Q: Which surface of the target does this antibody Fv cover?

A: It covers a patch of a bacterial dUTP diphosphatase made mostly of loops. A proline-rich stretch near the N-terminus supplies much of it, along with a loop from far later in the chain.

Q: Here is the target's sequence: MTQELSVQFQRLPSNPDLPLPARATPQAAGYDIRSAIEVVQNPGEIRLISTGLIMELPEGMECQVRPRSGLALKYGITLPNSPGTIDPDYRGEVKIIIQNLGSEQVTLIRGERVAQLVFSLLKAPKFRGERT

And here is the starting Fv: VH: EVQLVESGGGLVQPGRSLKLSCLASGSTSGIYLMKWIRQAPGKGLEWVASIWPEDDETYYADTVKGRFTISRDNARNTLYLQMTSLRSEDTALYYCAAYADYEIGELREFWGPGTVVTVSS VL: EIVLTQSPTTMAASPGEKVTLNCLASSSVSVITWYQQKSGASPKLWIYGTSNLASGVPNRFSGSGSGTSYSLAISSMEAEDVATYYCLHIKSPSSRTFGAGTKLELK

The predicted pose of the binder on its target:
């Protein structure tokens, strides 16, 4: 039997209990992912946020890590590498790069939704270089 | 579904040892965390120890660290709690519990009925 | 190190009443889990991630809170809701703290 498009998550010890990524509404494109840690972030700082999840994408699928508008509006938090790309062969912990563009120190709480994941099917074109 | 059944509880004197077992059956492939929780008579819940089946990483409450060892036998689907240097304050109903994720991604938690440990002279 | 103080210790409610059980943390926490334990039975996961109902939990239950103050609410008390409710905080893989529980009784 052929393709069943499913995404598997493995939990790390930092995340035994948080809800897995879920859409806020049935028609939302993004699945909210949560921080497994508490972070105090000064203005201008770039931090790497552990999610406590390893994600296993099926072959031919990518995942993009995109900002949440609520986090940007409330705290001035951005994802400086947005959209981040998670390749189907990545087997490490999903980590979210964040930067505080606001003027005040921000505390991000363990369990807070810090990004959204958007899943897409890849096309792998062949590139042709000619010498002849 | 997962079913958990504890055994090995009993009456023991202070300073002695006891080994608890917890047999898991049913859909056990989704279990990612197993743990022991205890409840002293008429009291609330207290976490004792946890183990992660993937790599057998273990974690302990400060009240039992150095005296208790959590382990498992994957081939037998059995979780253990080796208790040594038992004290009267270890008297409790000991529950085995497990967190599981399945393909649908919903967090599930299963508990056994518990086994009673009484530490008394 | 984090102490969870549940109040009231005991509460009684008539069928149909709104019930609110409180969990106060000694310092700011991010996520609270709730368990239900009926007399003579094992605890059940009831609410996780502060506000997500576990499988099979009736929609009359809700969880909320932030900072140091968290609550479990029942919009309309039913007889089957008689139980002791515990809150739990997981700070790290080695640090997990239960509250002392609130016993909910039928008036």
């Amino acid at each position: 039997m052929t393709q069943e498009l499913s995404v598997q998550f493995q939990r790390l010890p930092s995340n035994p209990d948080l809800p897995l990524p879920a859409r806020a509404t049935p028609q939302a494109a993004g699945y909210d992912i949560r921080s497994a840690i508490e972070v105090v972030q000064n203005p201008g700082e770039i931090r790497l946020i552990s999610t406590g999840l390893i994600m296993e994408l099926p072959e031919g699928m990518e995942c993009q890590v995109r900002p949440r508008s609520g986090l940007a509006l409330k705290y001035g938090i951005t994802l400086p590498n947005s959209p981040g790309t998670i390749d189907p062969d990545y087997r490490g912990e999903v980590k979210i790069i964040i930067q505080n563009l606001g003027s005040e120190q921000v505390t991000l709480i363990r369990g807070e939704r810090v990004a959204q994941l958007v899943f897409s099917l890849l096309k792998a074109p062949k590139f042709r270089g000619e010498r002849t | 579904e997962v079913q958990l059944v504890e055994s090995g509880g009993g009456l023991v004197q202070p300073g002695r040892s006891l080994k608890l077992s917890c047999l898991a059956s049913g859909s056990t492939s989704g279990i990612y965390l197993m743990k022991w929780i205890r409840q002293a008579p008429g009291k609330g819940l207290e976490w004792v120890a946890s183990i992660w089946p993937e790599d057998d990483e273990t974690y302990y409450a400060d009240t039992v660290k150095g005296r208790f060892t959590i382990s498992r036998d994957n081939a037998r689907n059995t979780l253990y709690l080796q208790m040594t240097s038992l004290r009267s304050e270890d008297t409790a109903l000991y529950y085995c519990a497990a967190y599981a994720d399945y393909e649908i991604g919903e967090l599930r938690e299963f508990w056994g009925p518990g086994t009673v440990v009484t530490v008394s002279s | 190190e984090i102490v969870l103080t549940q109040s009231p210790t005991t509460m009684a409610a008539s069928p149909g009443e709104k019930v609110t059980l409180n969990c106060l943390a000694s310092s700011s926490v991010s996520v609270i889990t709730w368990y239900q334990q009926k007399s003579g039975a094992s605890p059940k996961l009831w609410i996780y991630g502060t506000s997500n109902l576990a499988s099979g939990v009736p929609n009359r239950f809700s969880g909320s809170g932030s900072g140091t103050s968290y609550s479990l609410a029942i919009s309309s008390m039913e007889a089957e809701d008689v139980a002791t409710y515990y809150c739990l905080h997981i700070k790290s893989p080695s640090s997990r703290t239960f509250g002392a529980g609130t016993k909910l009784e039928l008036k």

How should I read what follows?

A: All structures and binding outcomes here are computed, not measured. HC and LC mark the binder's heavy and light chains, and residues without either label belong to the target. Numbering runs sequentially along each chain, with no antibody scheme. Each step makes one or more swaps in the reference, meaning the best design so far.

Q: Step 1 is HC Y59→T. How does it fare?

A: It scores below the starting design, which remains the reference. In CDR-H2, the tyrosine rests against target P13, and with threonine the complex cannot be modelled confidently. Aromatic rings sit well on proline, and threonine is probably too short to replace that surface.

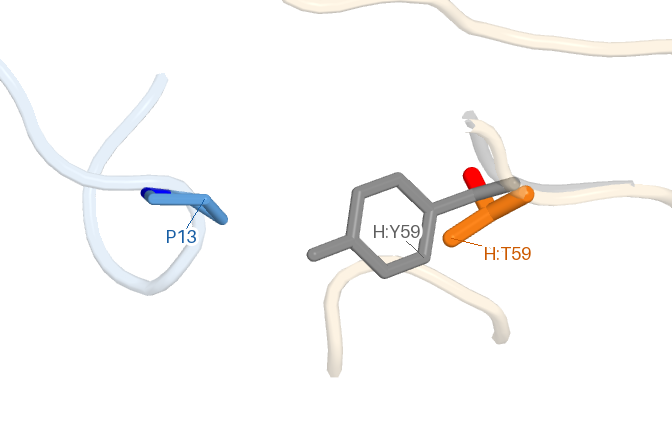
HC Y59→T near target P13, overlaid on the earlier pose, with the old side chain gray, the new one orange and the target blue. The close-ups each come from a single predicted structure, whose polar contacts are dashed; a bond that most other predictions lack is treated as absent in the text.

Q: What about HC Y99→L in step 2?

A: That scores above the reference and takes its place. This CDR-H3 tyrosine lies against target P16, whereas leucine only grazes it. Less contact does not explain a gain, though the smaller side chain may fit more easily among its neighbours.

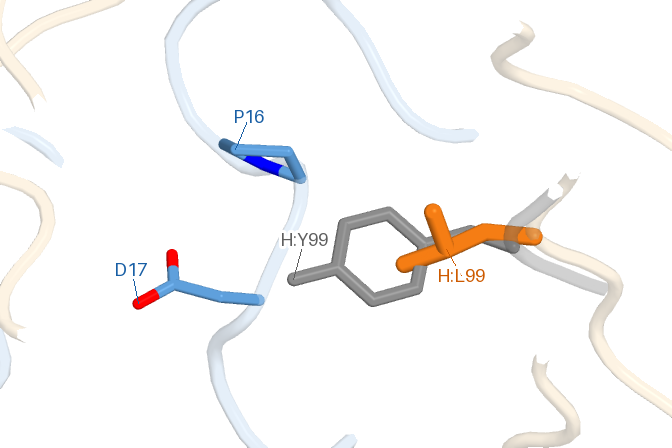
HC Y99→L beside target P16 and D17.

Q: Step 3 pairs HC D101→E with LC R96→G. What happens?

A: The pair scores far below the reference. HC D101, in CDR-H3, forms a salt bridge with target R11, while LC R96, in CDR-L3, brushes P16. The variant has no reliable placement. Glutamate keeps the charge but may overreach, and glycine may loosen its loop, so either swap could be responsible.

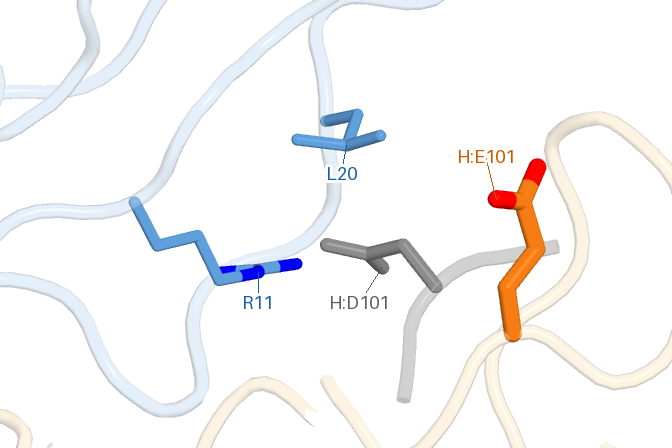
HC D101→E overlaid on the earlier pose, with target R11 and L20.

Q: And HC D101→H alone, in step 4?

A: It also scores far below, with no dependable binding arrangement. This time the loss belongs to one position. Histidine is bulkier than aspartate and lacks its negative charge, so it is probably a poor partner for target R11.

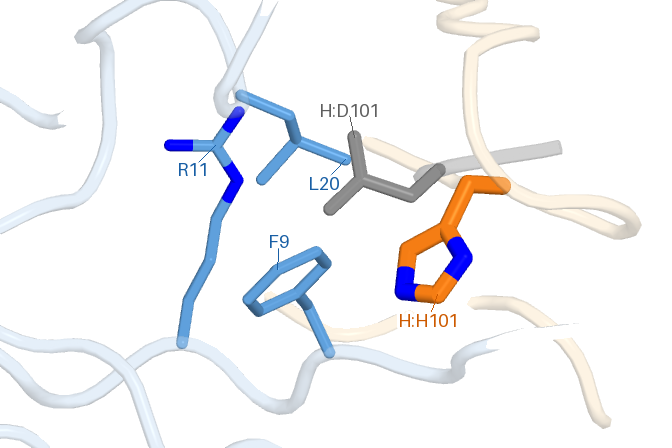
HC D101→H overlaid on the earlier pose, with target F9, R11 and L20.

Q: Step 5 makes HC W52→R. What is the result?

A: The design scores far below the reference. This CDR-H2 tryptophan spreads across target R11, L12, P13 and P16, and with arginine the docking becomes uncertain. A broad ring suits that proline-rich surface, while arginine likely covers it poorly and brings positive charge near R11.

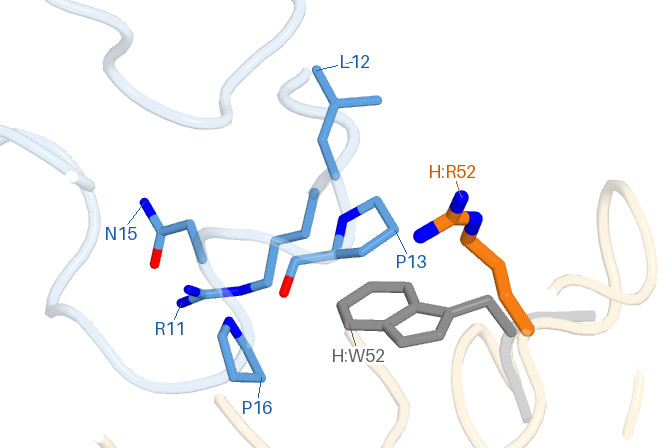
HC W52→R overlaid on the earlier pose, with target R11, L12, P13, N15 and P16.

Q: How does step 6 go, with HC Y59→D and LC S28→K?

A: Together they score far below the reference. HC Y59 gives up its ring against target P13, and LC S28, in CDR-L1, only skims I109 before the swap. Neither new side chain can be placed with confidence. Step 1 makes the missing ring a suspect, but the lysine may contribute.

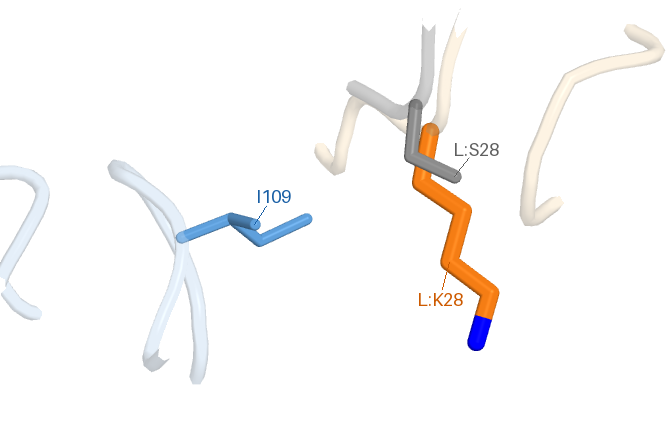
LC S28→K beside target I109.

Q: Step 7 combines HC D101→Q and LC K91→E. Where does that land?

A: It scores far below, and no trustworthy complex emerges. Glutamine can donate and accept hydrogen bonds but cannot form the salt bridge to target R11. The other swap reverses a charge in CDR-L3, where the lysine lightly touches target R110. This step cannot separate the two effects.

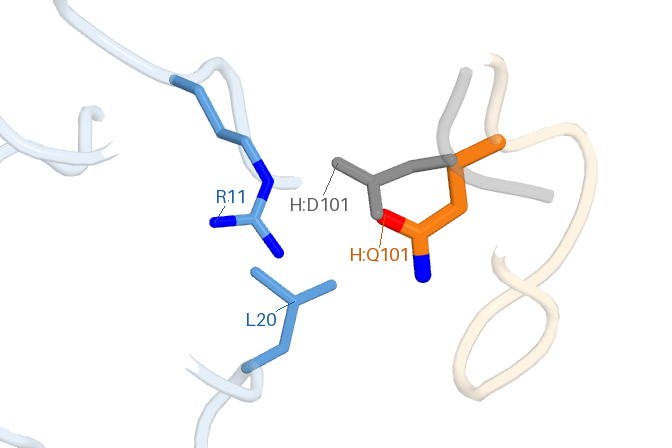
HC D101→Q overlaid on the earlier pose, with target R11 and L20.

Q: What do HC Y32→F and HC D101→G do in step 8?

A: They score far below the reference. HC Y32, in CDR-H1, leans on target R11 and P16 and hydrogen-bonds to the P16 backbone. Phenylalanine lacks the hydroxyl for that bond, and glycine removes the acid facing R11. Either loss might account for the variant's uncertain placement.

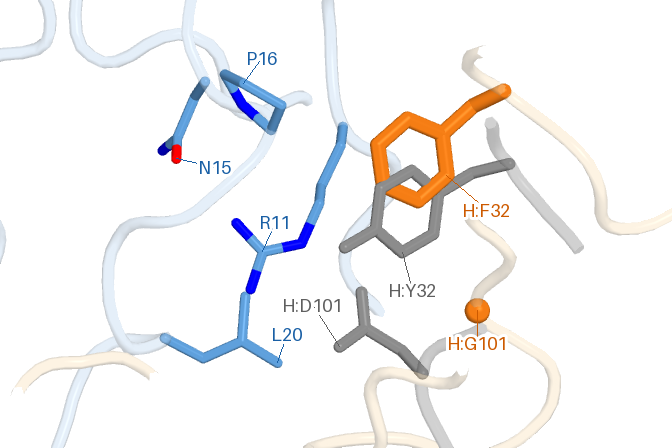
HC Y32→F and HC D101→G with target R11, N15, P16 and L20.

Q: Step 9 brings HC L107→M and LC K91→Y. How do they compare?

A: This design scores above the reference, and both swaps carry forward. The leucine in CDR-H3 has no consistent target contact in the outgoing reference, whereas methionine settles against D17, perhaps thanks to its longer, flexible side chain. LC Y91 only brushes target R110, as the lysine does. Methionine makes the visible difference, but neither swap is tested alone.

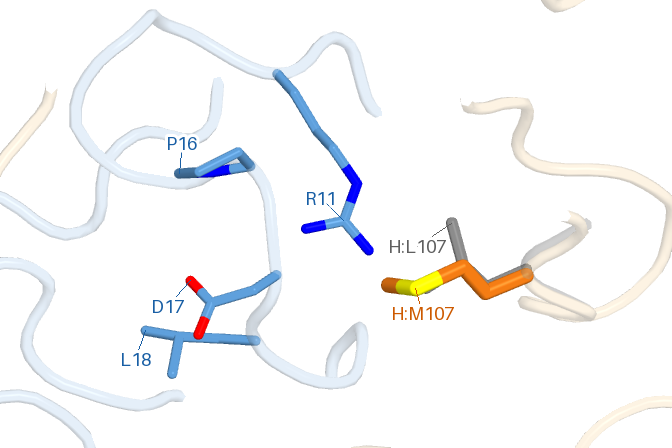
HC L107→M with target R11, P16, D17 and L18.

Q: And step 10, HC G105→A with LC Y48→H?

A: That combination scores far below the reference. HC G105, in CDR-H3, just reaches target L20, and the framework residue LC Y48 lies against P19. The variant yields no convincing pose. An added methyl could crowd or strain the loop, and histidine's smaller, more polar ring could cover the proline less well.

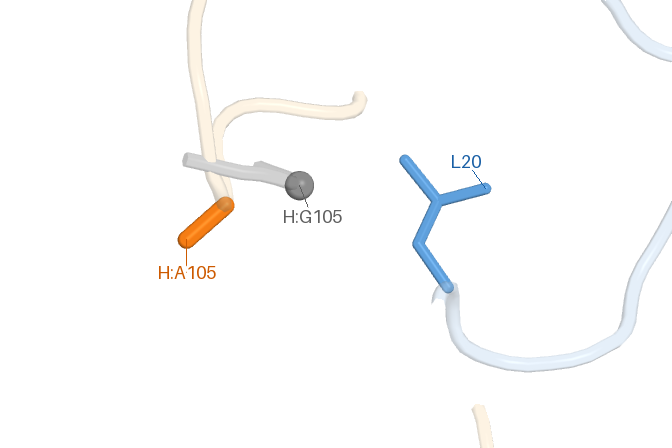
HC G105→A overlaid on the earlier pose, with target L20.

Q: Step 11 tries HC Y59→W. What comes of it?

A: Tryptophan scores below tyrosine. It still rests on target P13, and contacts even appear elsewhere: HC Y32 hydrogen-bonds to R11, LC S30 bonds to the G111 backbone, and LC Y91 meets E38. These contacts do not explain the drop, and they show that a busier interface need not be a better one.

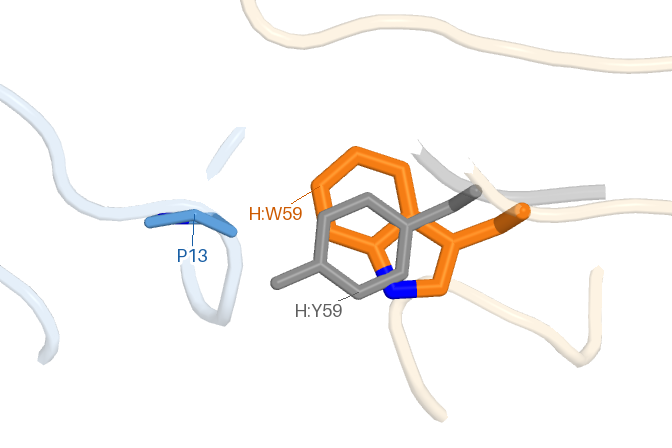
HC Y59→W beside target P13.

Q: In step 12, the swaps are LC S30→V and LC V31→I. How do they do?

A: They score above the reference, and both are kept. In CDR-L1, the serine touches target I109 and G111 and hydrogen-bonds to the backbone of R110 and E112. Valine gives up those bonds but fits against I109, G111 and E112. Next door, isoleucine keeps the contact with target L18 and loses G111. More nonpolar bulk seems to suit this patch, although the credit belongs to the pair.

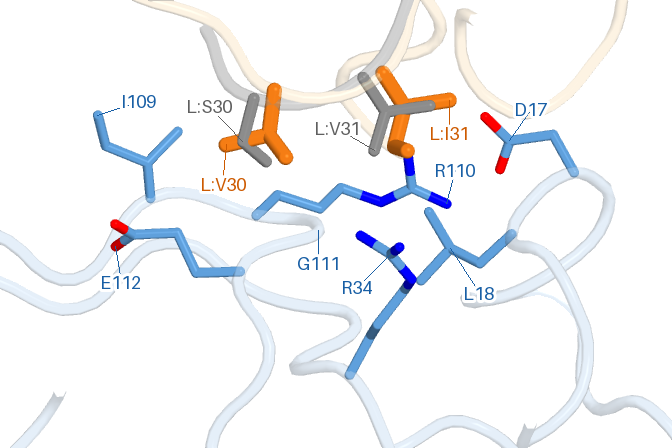
LC S30→V and LC V31→I with target D17, L18, R34 and I109 through E112.

Q: What does HC E54→N give in step 13?

A: It scores far below the reference. This CDR-H2 glutamate makes only glancing contact with target Q10, yet asparagine leaves the binding mode unresolved. So faint a contact cannot explain the loss. Longer-range attraction to a positive residue such as target R11 is one possibility.

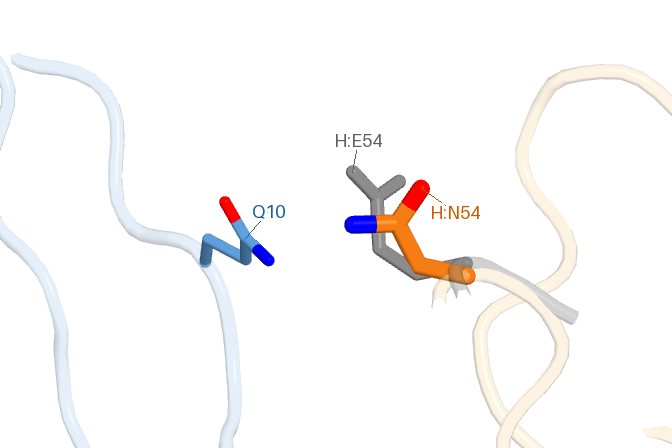
HC E54→N overlaid on the earlier pose, with target Q10.

Q: Step 14 joins HC Y59→W to HC I104→L. What follows?

A: The result scores below the reference. Tryptophan again lies on target P13, and HC Y32 again gains a hydrogen bond to R11. At HC position 104, in CDR-H3, neither side chain holds a lasting target contact. The resemblance to step 11 suggests that tryptophan is the cost.

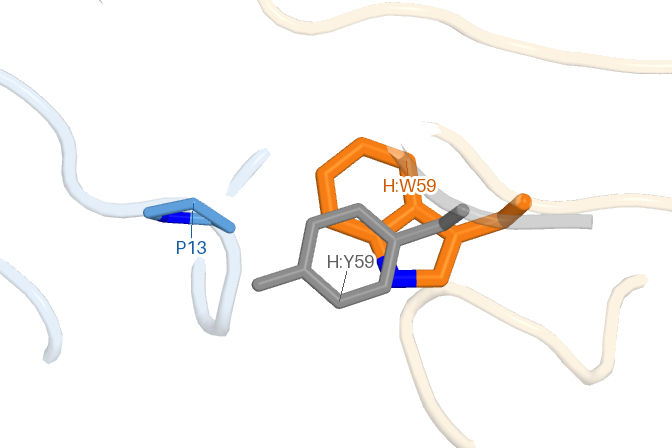
HC Y59→W with target P13.

Q: How about HC L33→S and LC Y91→K, in step 15?

A: It scores about level with the reference, which stays. In CDR-H1, serine loses the leucine's light touch on target P16. The LC lysine still grazes R110 but lacks the tyrosine's brush with E38. Meanwhile, HC W52 trades packing against R11 for a hydrogen bond to its backbone, and HC E57 meets P13. These changes may be minor, or they may cancel.

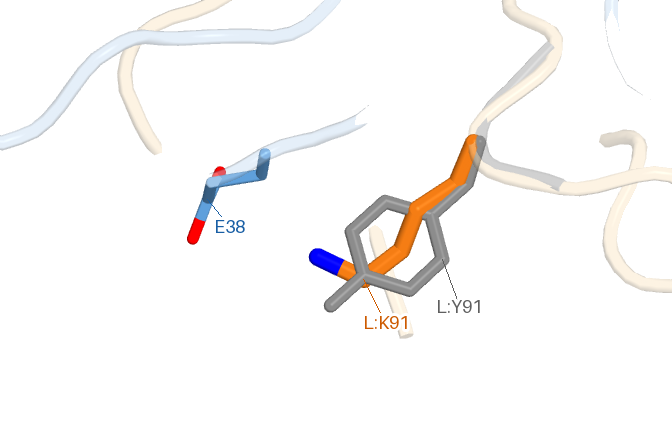
LC Y91→K near target E38.

Q: Step 16 is LC Y91→E. What is the outcome?

A: It scores far below the reference. The tyrosine's faint contacts with target E38 and R110 disappear, and the binder shifts its pose. Repulsion from E38 is a plausible cause, despite the nearby R110. That would fit step 7, and the tolerance for both lysine and tyrosine here.

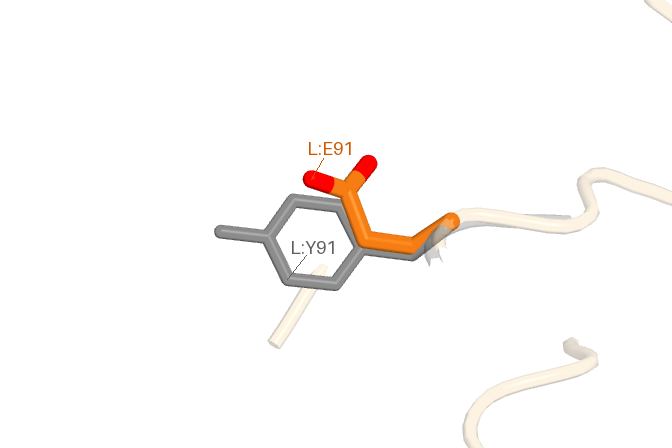
LC Y91→E, with the old binder overlaid on the new pose and no target residue close enough to draw.

Q: Which design comes out best overall?

A: The one from step 12, which scores far above the start and has a confidently predicted interface. It carries HC Y99→L, HC L107→M, LC S30→V, LC V31→I and LC K91→Y.

Its sequence is: VH: EVQLVESGGGLVQPGRSLKLSCLASGSTSGIYLMKWIRQAPGKGLEWVASIWPEDDETYYADTVKGRFTISRDNARNTLYLQMTSLRSEDTALYYCAALADYEIGEMREFWGPGTVVTVSS VL: EIVLTQSPTTMAASPGEKVTLNCLASSSVVIITWYQQKSGASPKLWIYGTSNLASGVPNRFSGSGSGTSYSLAISSMEAEDVATYYCLHIYSPSSRTFGAGTKLELK

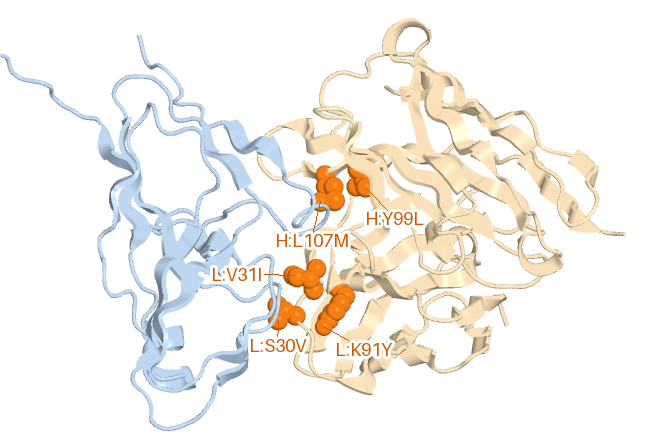
The whole final complex, with the target pale blue, the binder pale orange and side chains that differ from the start as orange spheres.

Q: So what does this target want from a binder?

A: The predictions favor an aspartate at HC 101 to pair with target R11, and aromatic rings over the neighbouring prolines. HC W52 spans R11, L12, P13 and P16, HC Y32 holds P16 and its backbone, and HC Y59 covers P13, where tyrosine does better than either threonine or tryptophan. LC I90 on P16 and D17, and LC P93 on P13 and S14, complete that core, though neither is varied.

Around it, they favor nonpolar side chains: leucine at HC 99 and, on the evidence of paired swaps, HC M107 against D17, LC V30 against the I109 loop and LC I31 against L18. They disfavor replacing HC D101 or HC W52, removing the ring at HC 59, and putting glutamate at LC 91. HC E54 is worth keeping despite its faint contact, and so, less certainly, are HC G105 and LC Y48.